A proline in a loop of the target, with a glycine and a phenylalanine just before it, offers an antibody a small nonpolar patch amid many charged side chains. The target is a YbjN domain-containing protein from Corynebacterium, and the binder is an antibody Fv.

Target sequence: MTDSEPTAVTLDRVAEIFQAEKLEYIPEEEGLLRTGFPNAAVSLVIEGDYLLFDAAWRGTPPSGDAPIILGAVNEWNLTQMMPSLSFSEITEGSLNLRAHRGLYIGHGATRNQIGAFVMSAIENTRSCFHWLETQFPQYVTWEEAE

Starting design: VH: QVQLQESGPGLVKPSETLSLTCTVSGFSVSKYALHWVRQAPGKGLEWLGVILWDGIKSYNTPFTSRLTISVDTSKNQFSLKLSSVTAADTAVYYCARDKGTVIKHWGQGTLVTVSS VL: EIVLTQSPDFQSVTPKEKVTITCRASQSVSEFLHWYQQKPDQSPKLLIKHATTLLSGIPSRFSGSGSGTDFTLTINSLEAEDAATYYCQQDLSLLNTFGQGTKLEIK

A model of the two together, with the target as the first chain:
């Protein structure tokens, strides 16, 4: 393997991956990178020994549908290695579904490791949210009905 | 009914800025991902860029220094500015709306010719 | 950048024949590959989304297959109205790309 020696991970190094892959991002204060897709808002942050990839699905199911949403979340998490899917109640009686991935960086990471993490997290999360949209077309309110 | 319509000058001089507006109806520009795509005469489709509902933008690599996409929510419009144009920028320009993660709704296109 | 290469660039075809167009991605795009039809002097029209899902109102003779890097658009029994240029497009990341196009003409 020709990877360079692992070094400390910073959001500047993550931003270099975004630049090399021609991915747009917004650096935020307090150690956060923000990016997104038409159906999701994405954040990357370093917390403790982890680089965290967190994506919020744009759909907002009503809280009354929590049992159906829990069923789908459990199915995803039982059948797929990644990302982890979860949901929580937000204000005004709606649910927010989020996809999560983390990379342990307590001993640093190579550029290739950071790149592989970012790109696979994008791919896995995009597939997860596409699956949600096939399960719940009624919550895809930013698209016309089909 | 979702509709998009491109407008702007059909002729632009070399070295000037090409400026187009897409006027939309049946949806709010602030809620969707909005794309520009062009097609030179007799050539294939070339994606120019996108602006997301939350303001994140992505531009095709050859255009990153010349292209600006922006949204005017008060007029329900979004726009394209392409600076320092040459004859190679002669094309039909389309505005388009993404449906989820896929472009589905297209304008009819407007030809822009770059010529002295 | 993800490059999409279509094959063939051009094909002259006889009505009622089966037509196959391929699209190869330079790296995996998972299921995030879409097919468009463009007739002369018209805007592109989405035929198939996410590799295999046929849009409402598109004739059932069109189908799509593939995942990852190799994708196929099939027209099972070509009609004269299918003479058009066909494009694949990927949107796995925010940076989109189109294939170079495949032009179908009727013999």

All structures and outcomes described here are computed, and none has been confirmed by experiment. Binder residues are marked HC (heavy chain) or LC (light chain), and unmarked residues belong to the target. Numbering runs sequentially along each chain and follows no antibody scheme.

In the starting design, the heavy chain gathers around that proline, Pro38. HC Ala33, HC Trp53 and HC Asp98 touch it, HC Leu52 lies along Gly36, Phe37 and Pro38, and HC Asp54 forms a salt bridge with Arg34. The light chain faces a target helix bearing Glu123, Arg126, Ser127 and His130. Each candidate is made from the parent, meaning the best design so far, and is compared with it.

LC Phe32→Glu is predicted to bind worse. In the parent, this CDR-L1 ring rests against Arg126, Ser127 and His130 on the helix. Glutamate could in principle pair with the arginine, but it gives up a broad, flat surface, which probably matters more. The candidate has no reliable modelled pose, so its contacts are unknown, and the phenylalanine stays.

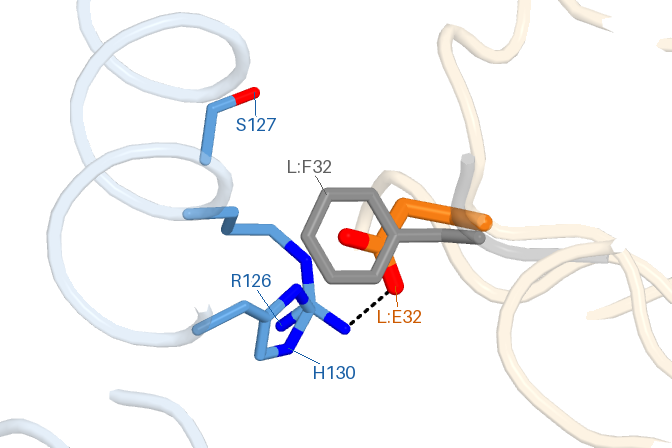
LC Phe32→Glu, with the old side chain in gray, the new one in orange, and target Arg126, Ser127 and His130 in blue. These views use one predicted model apiece and draw its polar contacts as dashes; the text counts only contacts that most of the models share.

LC Leu94→Val is computed to be strongly unfavorable. The leucine, in CDR-L3, makes a hydrophobic contact with Phe37. Valine is also nonpolar, but it is shorter and branches next to the backbone, so it may fall short of the ring. The complex cannot be placed with enough confidence to check this, and the parent is kept.

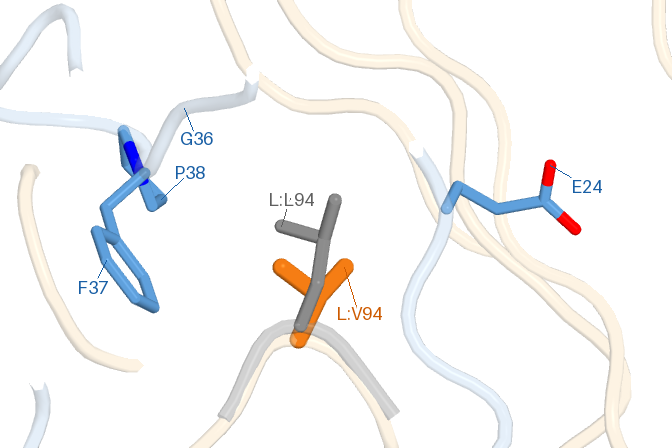
LC Leu94→Val beside target Glu24, Gly36, Phe37 and Pro38.

Together, HC Arg97→Tyr and LC Glu31→Ser are predicted to destabilize the complex severely. HC Arg97, in CDR-H3, only grazes Glu144, whereas LC Glu31, in CDR-L1, hydrogen bonds to Ser127 and His130 and lies against the histidine. Serine may be too short to span those partners. With both changes made at once and the resulting pose uncertain, neither can take the blame alone, and neither is carried forward.

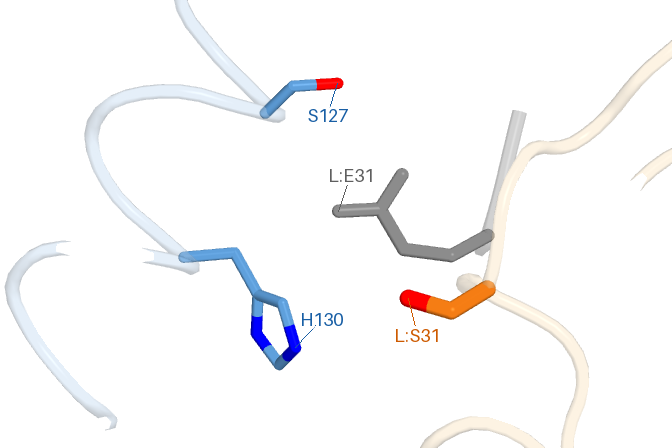
LC Glu31→Ser with target Ser127 and His130.

The candidate with HC Ala33→Leu and HC Thr101→Tyr is predicted to bind much worse. In the parent, the CDR-H1 alanine sits against Pro38 and the CDR-H3 threonine against Asn39. Both replacements add bulk beside the same target loop, so crowding is a reasonable guess, although no dependable structure shows whether either one clashes. Both are dropped.

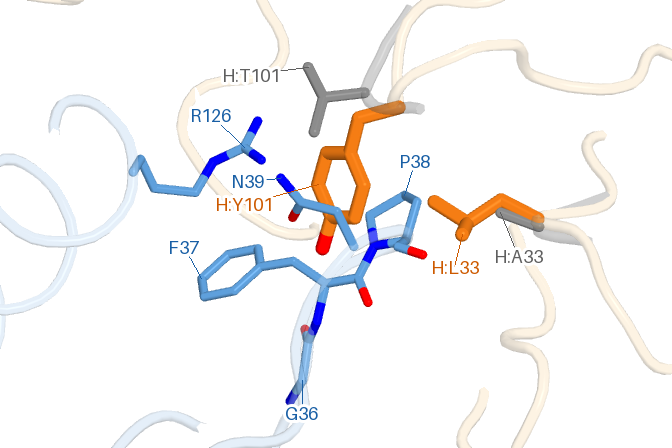
HC Ala33→Leu and HC Thr101→Tyr, laid onto the parent's pose, near target Gly36, Phe37, Pro38, Asn39 and Arg126.

HC Lys99→Asn is computed to be strongly favorable. The CDR-H3 lysine lies against Glu143 and Glu146 in the target's acidic tail, and the asparagine keeps only the Glu143 contact. Elsewhere, hydrogen bonds appear between the HC Lys57 backbone and Glu24 and between HC Ser58 and the Lys22 backbone, while HC Trp53 loses its bond to the Pro38 backbone and HC Thr101 leaves Asn39. Removing a positive charge beside glutamates is not an obvious gain, so the local contacts do not explain the result, though the heavy chain may be settling differently. This candidate becomes the parent.

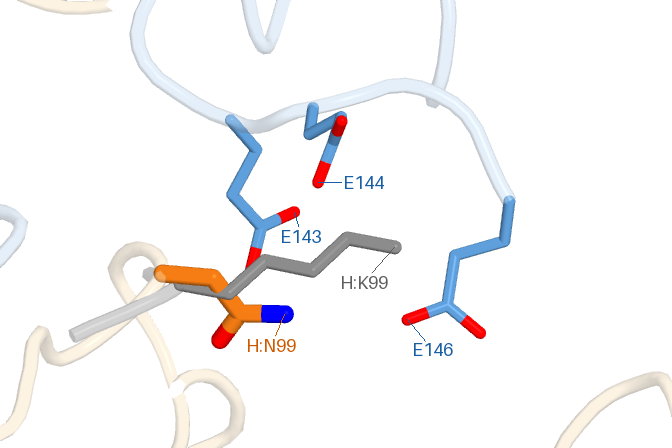
HC Lys99→Asn beside target Glu143, Glu144 and Glu146.

Pairing HC Leu52→Met with LC Asp91→Ser gives a candidate predicted to bind far worse. The CDR-H2 leucine covers Gly36, Phe37 and Pro38, and the CDR-L3 aspartate holds Arg126 through a salt bridge and a backbone hydrogen bond. Serine cannot supply the charge, and flexible methionine may fit the patch less snugly. Either could account for the loss, and no trustworthy pose emerges. The parent stands.

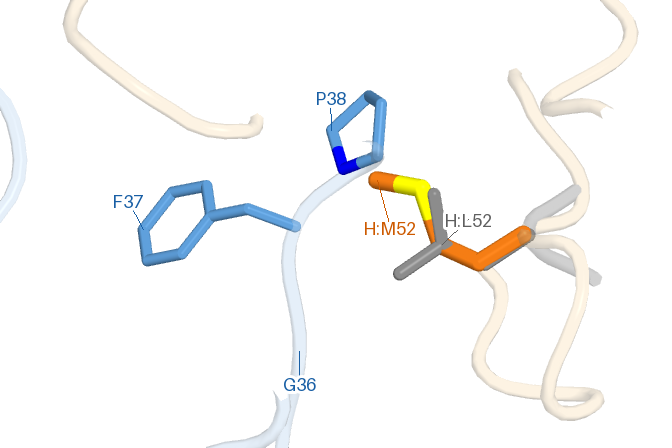
HC Leu52→Met against target Gly36, Phe37 and Pro38.

LC Glu31→Thr is predicted to destabilize the complex greatly. The glutamate's hydrogen bonds to Ser127 and His130 are again at stake, this time with no second change. Although the candidate's geometry is uncertain, a short, neutral hydroxyl side chain seems a poor substitute for a long carboxylate, a reading that also fits the earlier candidate with serine here. Glutamate is retained.

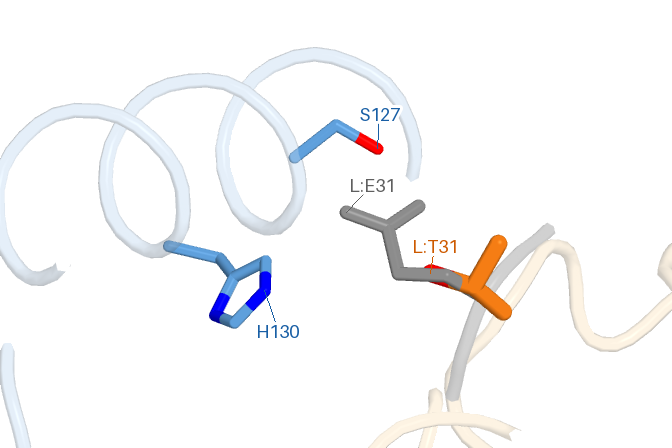
LC Glu31→Thr next to target Ser127 and His130.

With LC Leu94→Ile, the design is predicted to bind much worse. In the current parent the leucine touches both Leu23 and Phe37, while isoleucine reaches only Leu23. The hydrogen bonds from HC Lys57 and HC Ser58 also disappear, and the one from HC Trp53 to the Pro38 backbone returns. Isoleucine and valine both branch at the beta carbon, which suggests that this position needs leucine's shape as well as its hydrophobicity. Leucine stays.

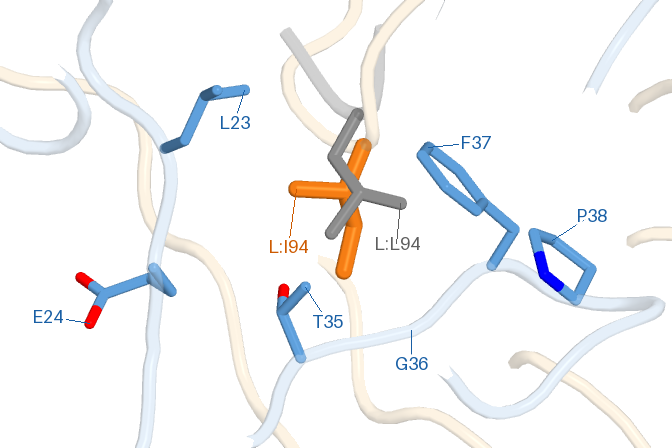
LC Leu94→Ile among target Leu23, Glu24, Thr35, Gly36, Phe37 and Pro38.

LC Ser93→Thr is predicted to stabilize the complex. This CDR-L3 serine merely brushes Leu23 and Phe37, whereas threonine settles against Leu23, plausibly because it adds a methyl group while keeping the hydroxyl. HC Lys57 loses its hold on Glu24, and HC Ser58 its bond to the Lys22 backbone, so those interactions appear dispensable. The change is carried into the new parent.

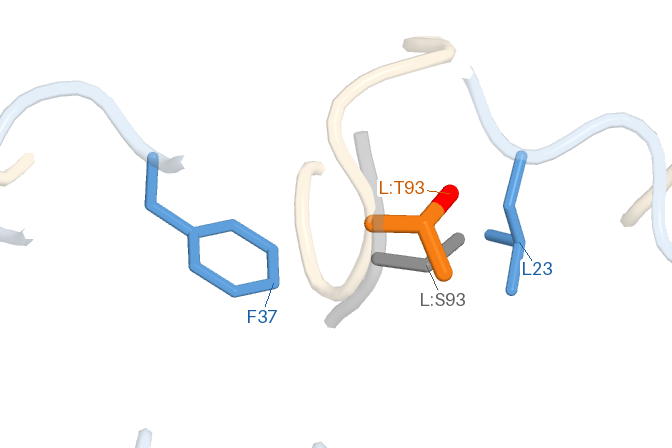
LC Ser93→Thr with target Leu23 and Phe37.

HC Trp53→Glu is computed to be roughly neutral. The CDR-H2 tryptophan leans on Ala41 and Arg58, and glutamate replaces that packing with a salt bridge to Arg58. The charge pair seems to make up for the lost ring surface without adding more, so the parent keeps its tryptophan.

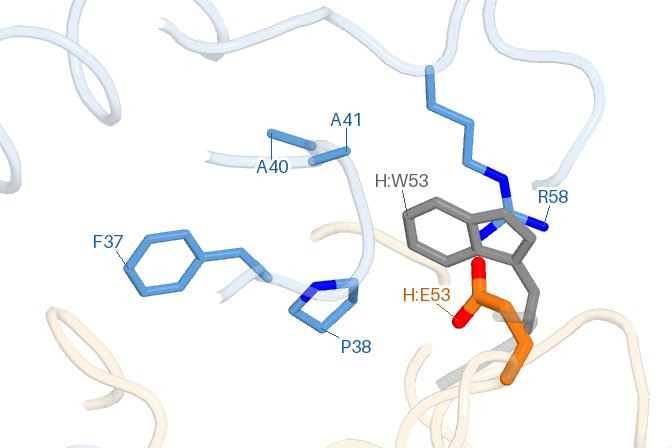
HC Trp53→Glu near target Phe37, Pro38, Ala40, Ala41 and Arg58.

The combination of HC Asn99→Lys and HC Gly100→Thr is predicted to bind better. HC Asn99 has a backbone hydrogen bond to Trp142 and rests on Glu143, while the restored lysine only skims Pro38. Next door, the glycine has just glancing contact with Pro38, Asn39 and Trp142, but threonine fits against Asn39, Glu133 and Trp142. A hydrogen bond from HC His105 to Glu144 is lost. The contacts suggest that threonine fills space left empty by glycine, although neither change is tested alone on this parent. Both are carried forward.

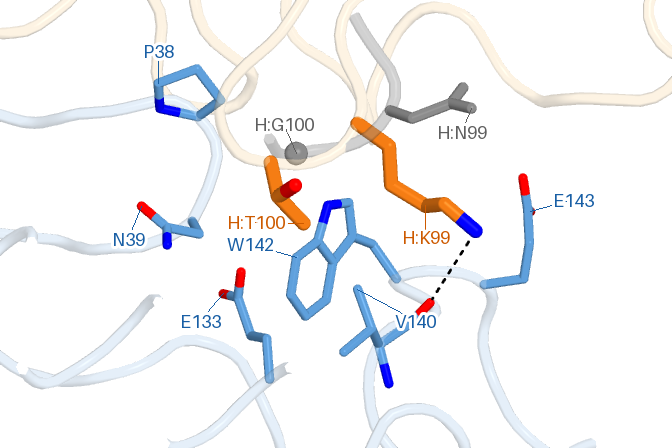
HC Asn99→Lys and HC Gly100→Thr among target Pro38, Asn39, Glu133, Val140, Trp142 and Glu143.

HC Tyr32→Glu is computed to be unfavorable. The CDR-H1 tyrosine lies against Trp142 and Glu143, which glutamate hardly reaches. The change probably costs aromatic packing while bringing a negative charge toward an already acidic tail. HC Trp53 regains its hydrogen bond to the Pro38 backbone, apparently without making up the difference, and the tyrosine stays.

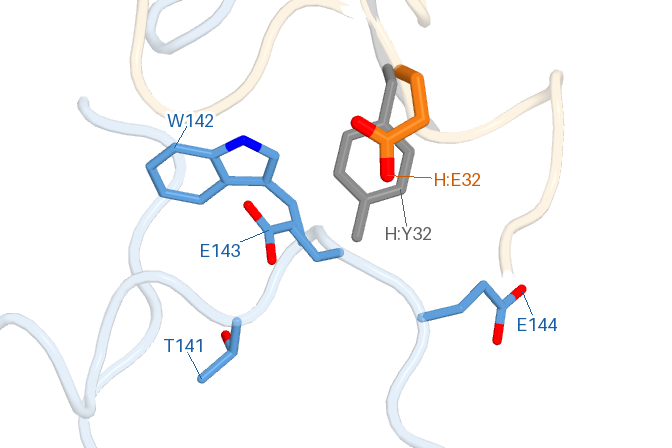
HC Tyr32→Glu beside target Thr141, Trp142, Glu143 and Glu144.

Made together, HC Asp54→Asn and HC Thr100→Val are predicted to destabilize the complex markedly. The CDR-H2 aspartate has a salt bridge with Arg34, while the neutral asparagine finds no lasting contact. Valine keeps the threonine's contacts with Asn39 and Trp142 but trades Glu133 for Val140. Both changes preserve size, which points to the lost charge, the lost hydroxyl or both. Their shares cannot be separated, and the parent is kept.

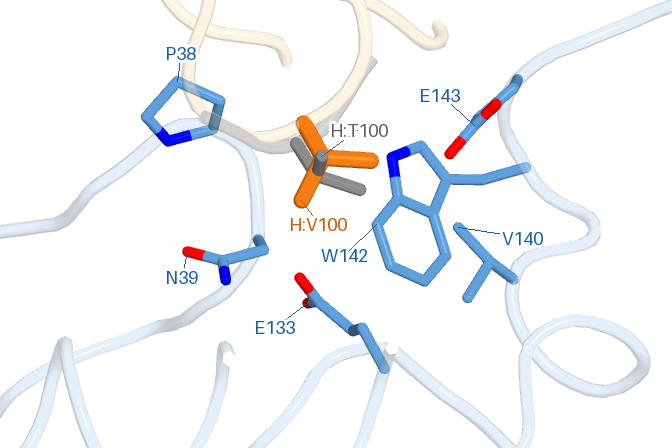
HC Thr100→Val with target Pro38, Asn39, Glu133, Val140, Trp142 and Glu143.

A candidate carrying HC Leu52→Tyr is predicted to bind far worse. Leucine fits against Gly36, Phe37 and Pro38, where a larger, rigid ring with a polar tip may have no room. No convincing pose is found for the tyrosine. A close fit to leucine would also agree with the earlier methionine candidate, though that one has a second change. Leucine is retained.

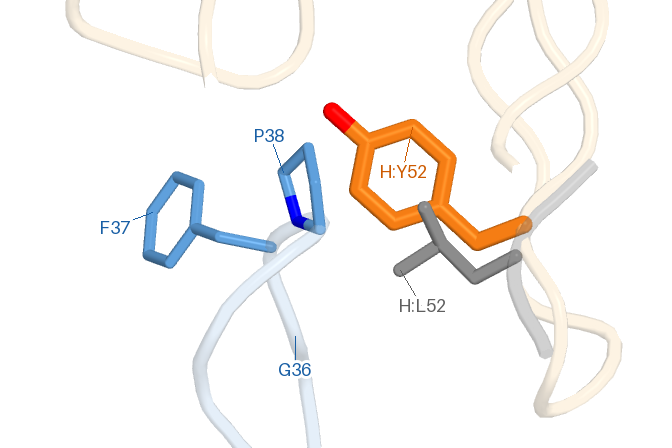
HC Leu52→Tyr against target Gly36, Phe37 and Pro38.

LC His50→Gln is computed to be unfavorable. The CDR-L2 histidine both touches His130 and hydrogen bonds to it, and glutamine keeps the contact without the bond. An amide can form hydrogen bonds too, so the rigid ring may simply present its nitrogen at a better angle. The parent is unchanged.

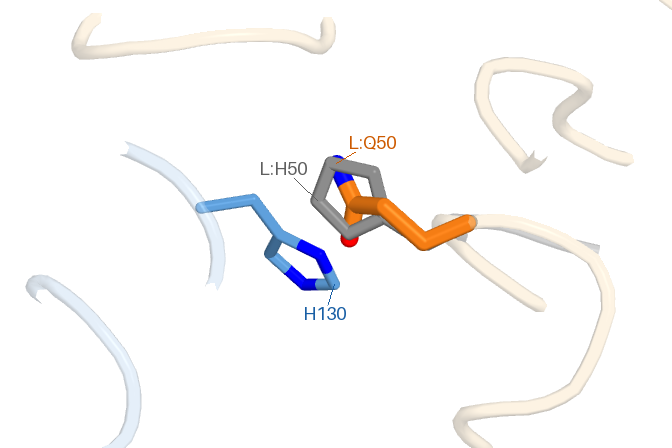
LC His50→Gln facing target His130.

The best design of the series is the parent that emerges from HC Asn99→Lys and HC Gly100→Thr. Because HC position 99 is lysine again, it differs from the start only by HC Gly100→Thr and LC Ser93→Thr. It is predicted to bind far better than the start, and its interface is modelled with confidence.

Final design: VH: QVQLQESGPGLVKPSETLSLTCTVSGFSVSKYALHWVRQAPGKGLEWLGVILWDGIKSYNTPFTSRLTISVDTSKNQFSLKLSSVTAADTAVYYCARDKTTVIKHWGQGTLVTVSS VL: EIVLTQSPDFQSVTPKEKVTITCRASQSVSEFLHWYQQKPDQSPKLLIKHATTLLSGIPSRFSGSGSGTDFTLTINSLEAEDAATYYCQQDLTLLNTFGQGTKLEIK

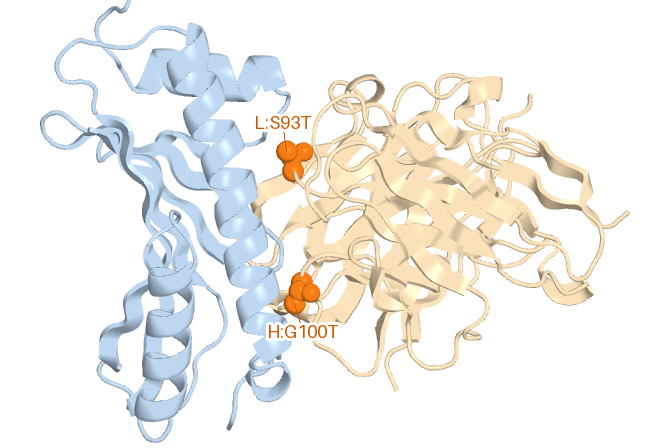
The whole final complex, with the target in pale blue, the binder in pale orange, and the side chains that differ from the start as orange spheres.

The predictions favor a binder that covers the Gly36 to Pro38 patch with closely fitted nonpolar side chains: leucine at HC 52 and probably a small residue at HC 33. Near Leu23 and Phe37 they favor threonine at LC 93 and leucine at LC 94, although that leucine is not among the final model's clear contacts. Toward Trp142, they prefer tyrosine at HC 32 and, on the evidence of paired changes, threonine at HC 100. Along the helix, they favor an aromatic face at LC 32, with glutamate at LC 31 and histidine at LC 50 as hydrogen bond partners for His130.

Aspartates at HC 54, facing Arg34, and LC 91, facing Arg126, look worth keeping, though each is changed only alongside another residue. There is more latitude at HC 53, which can meet Arg58 with either a ring or a carboxylate, and at HC 99, where asparagine is favored beside glycine but the best design has lysine beside threonine. The predictions argue against added bulk around Pro38, beta branching at LC 94, short hydroxyl side chains at LC 31, and glutamate in place of the aromatic ring at position 32 of either binder chain.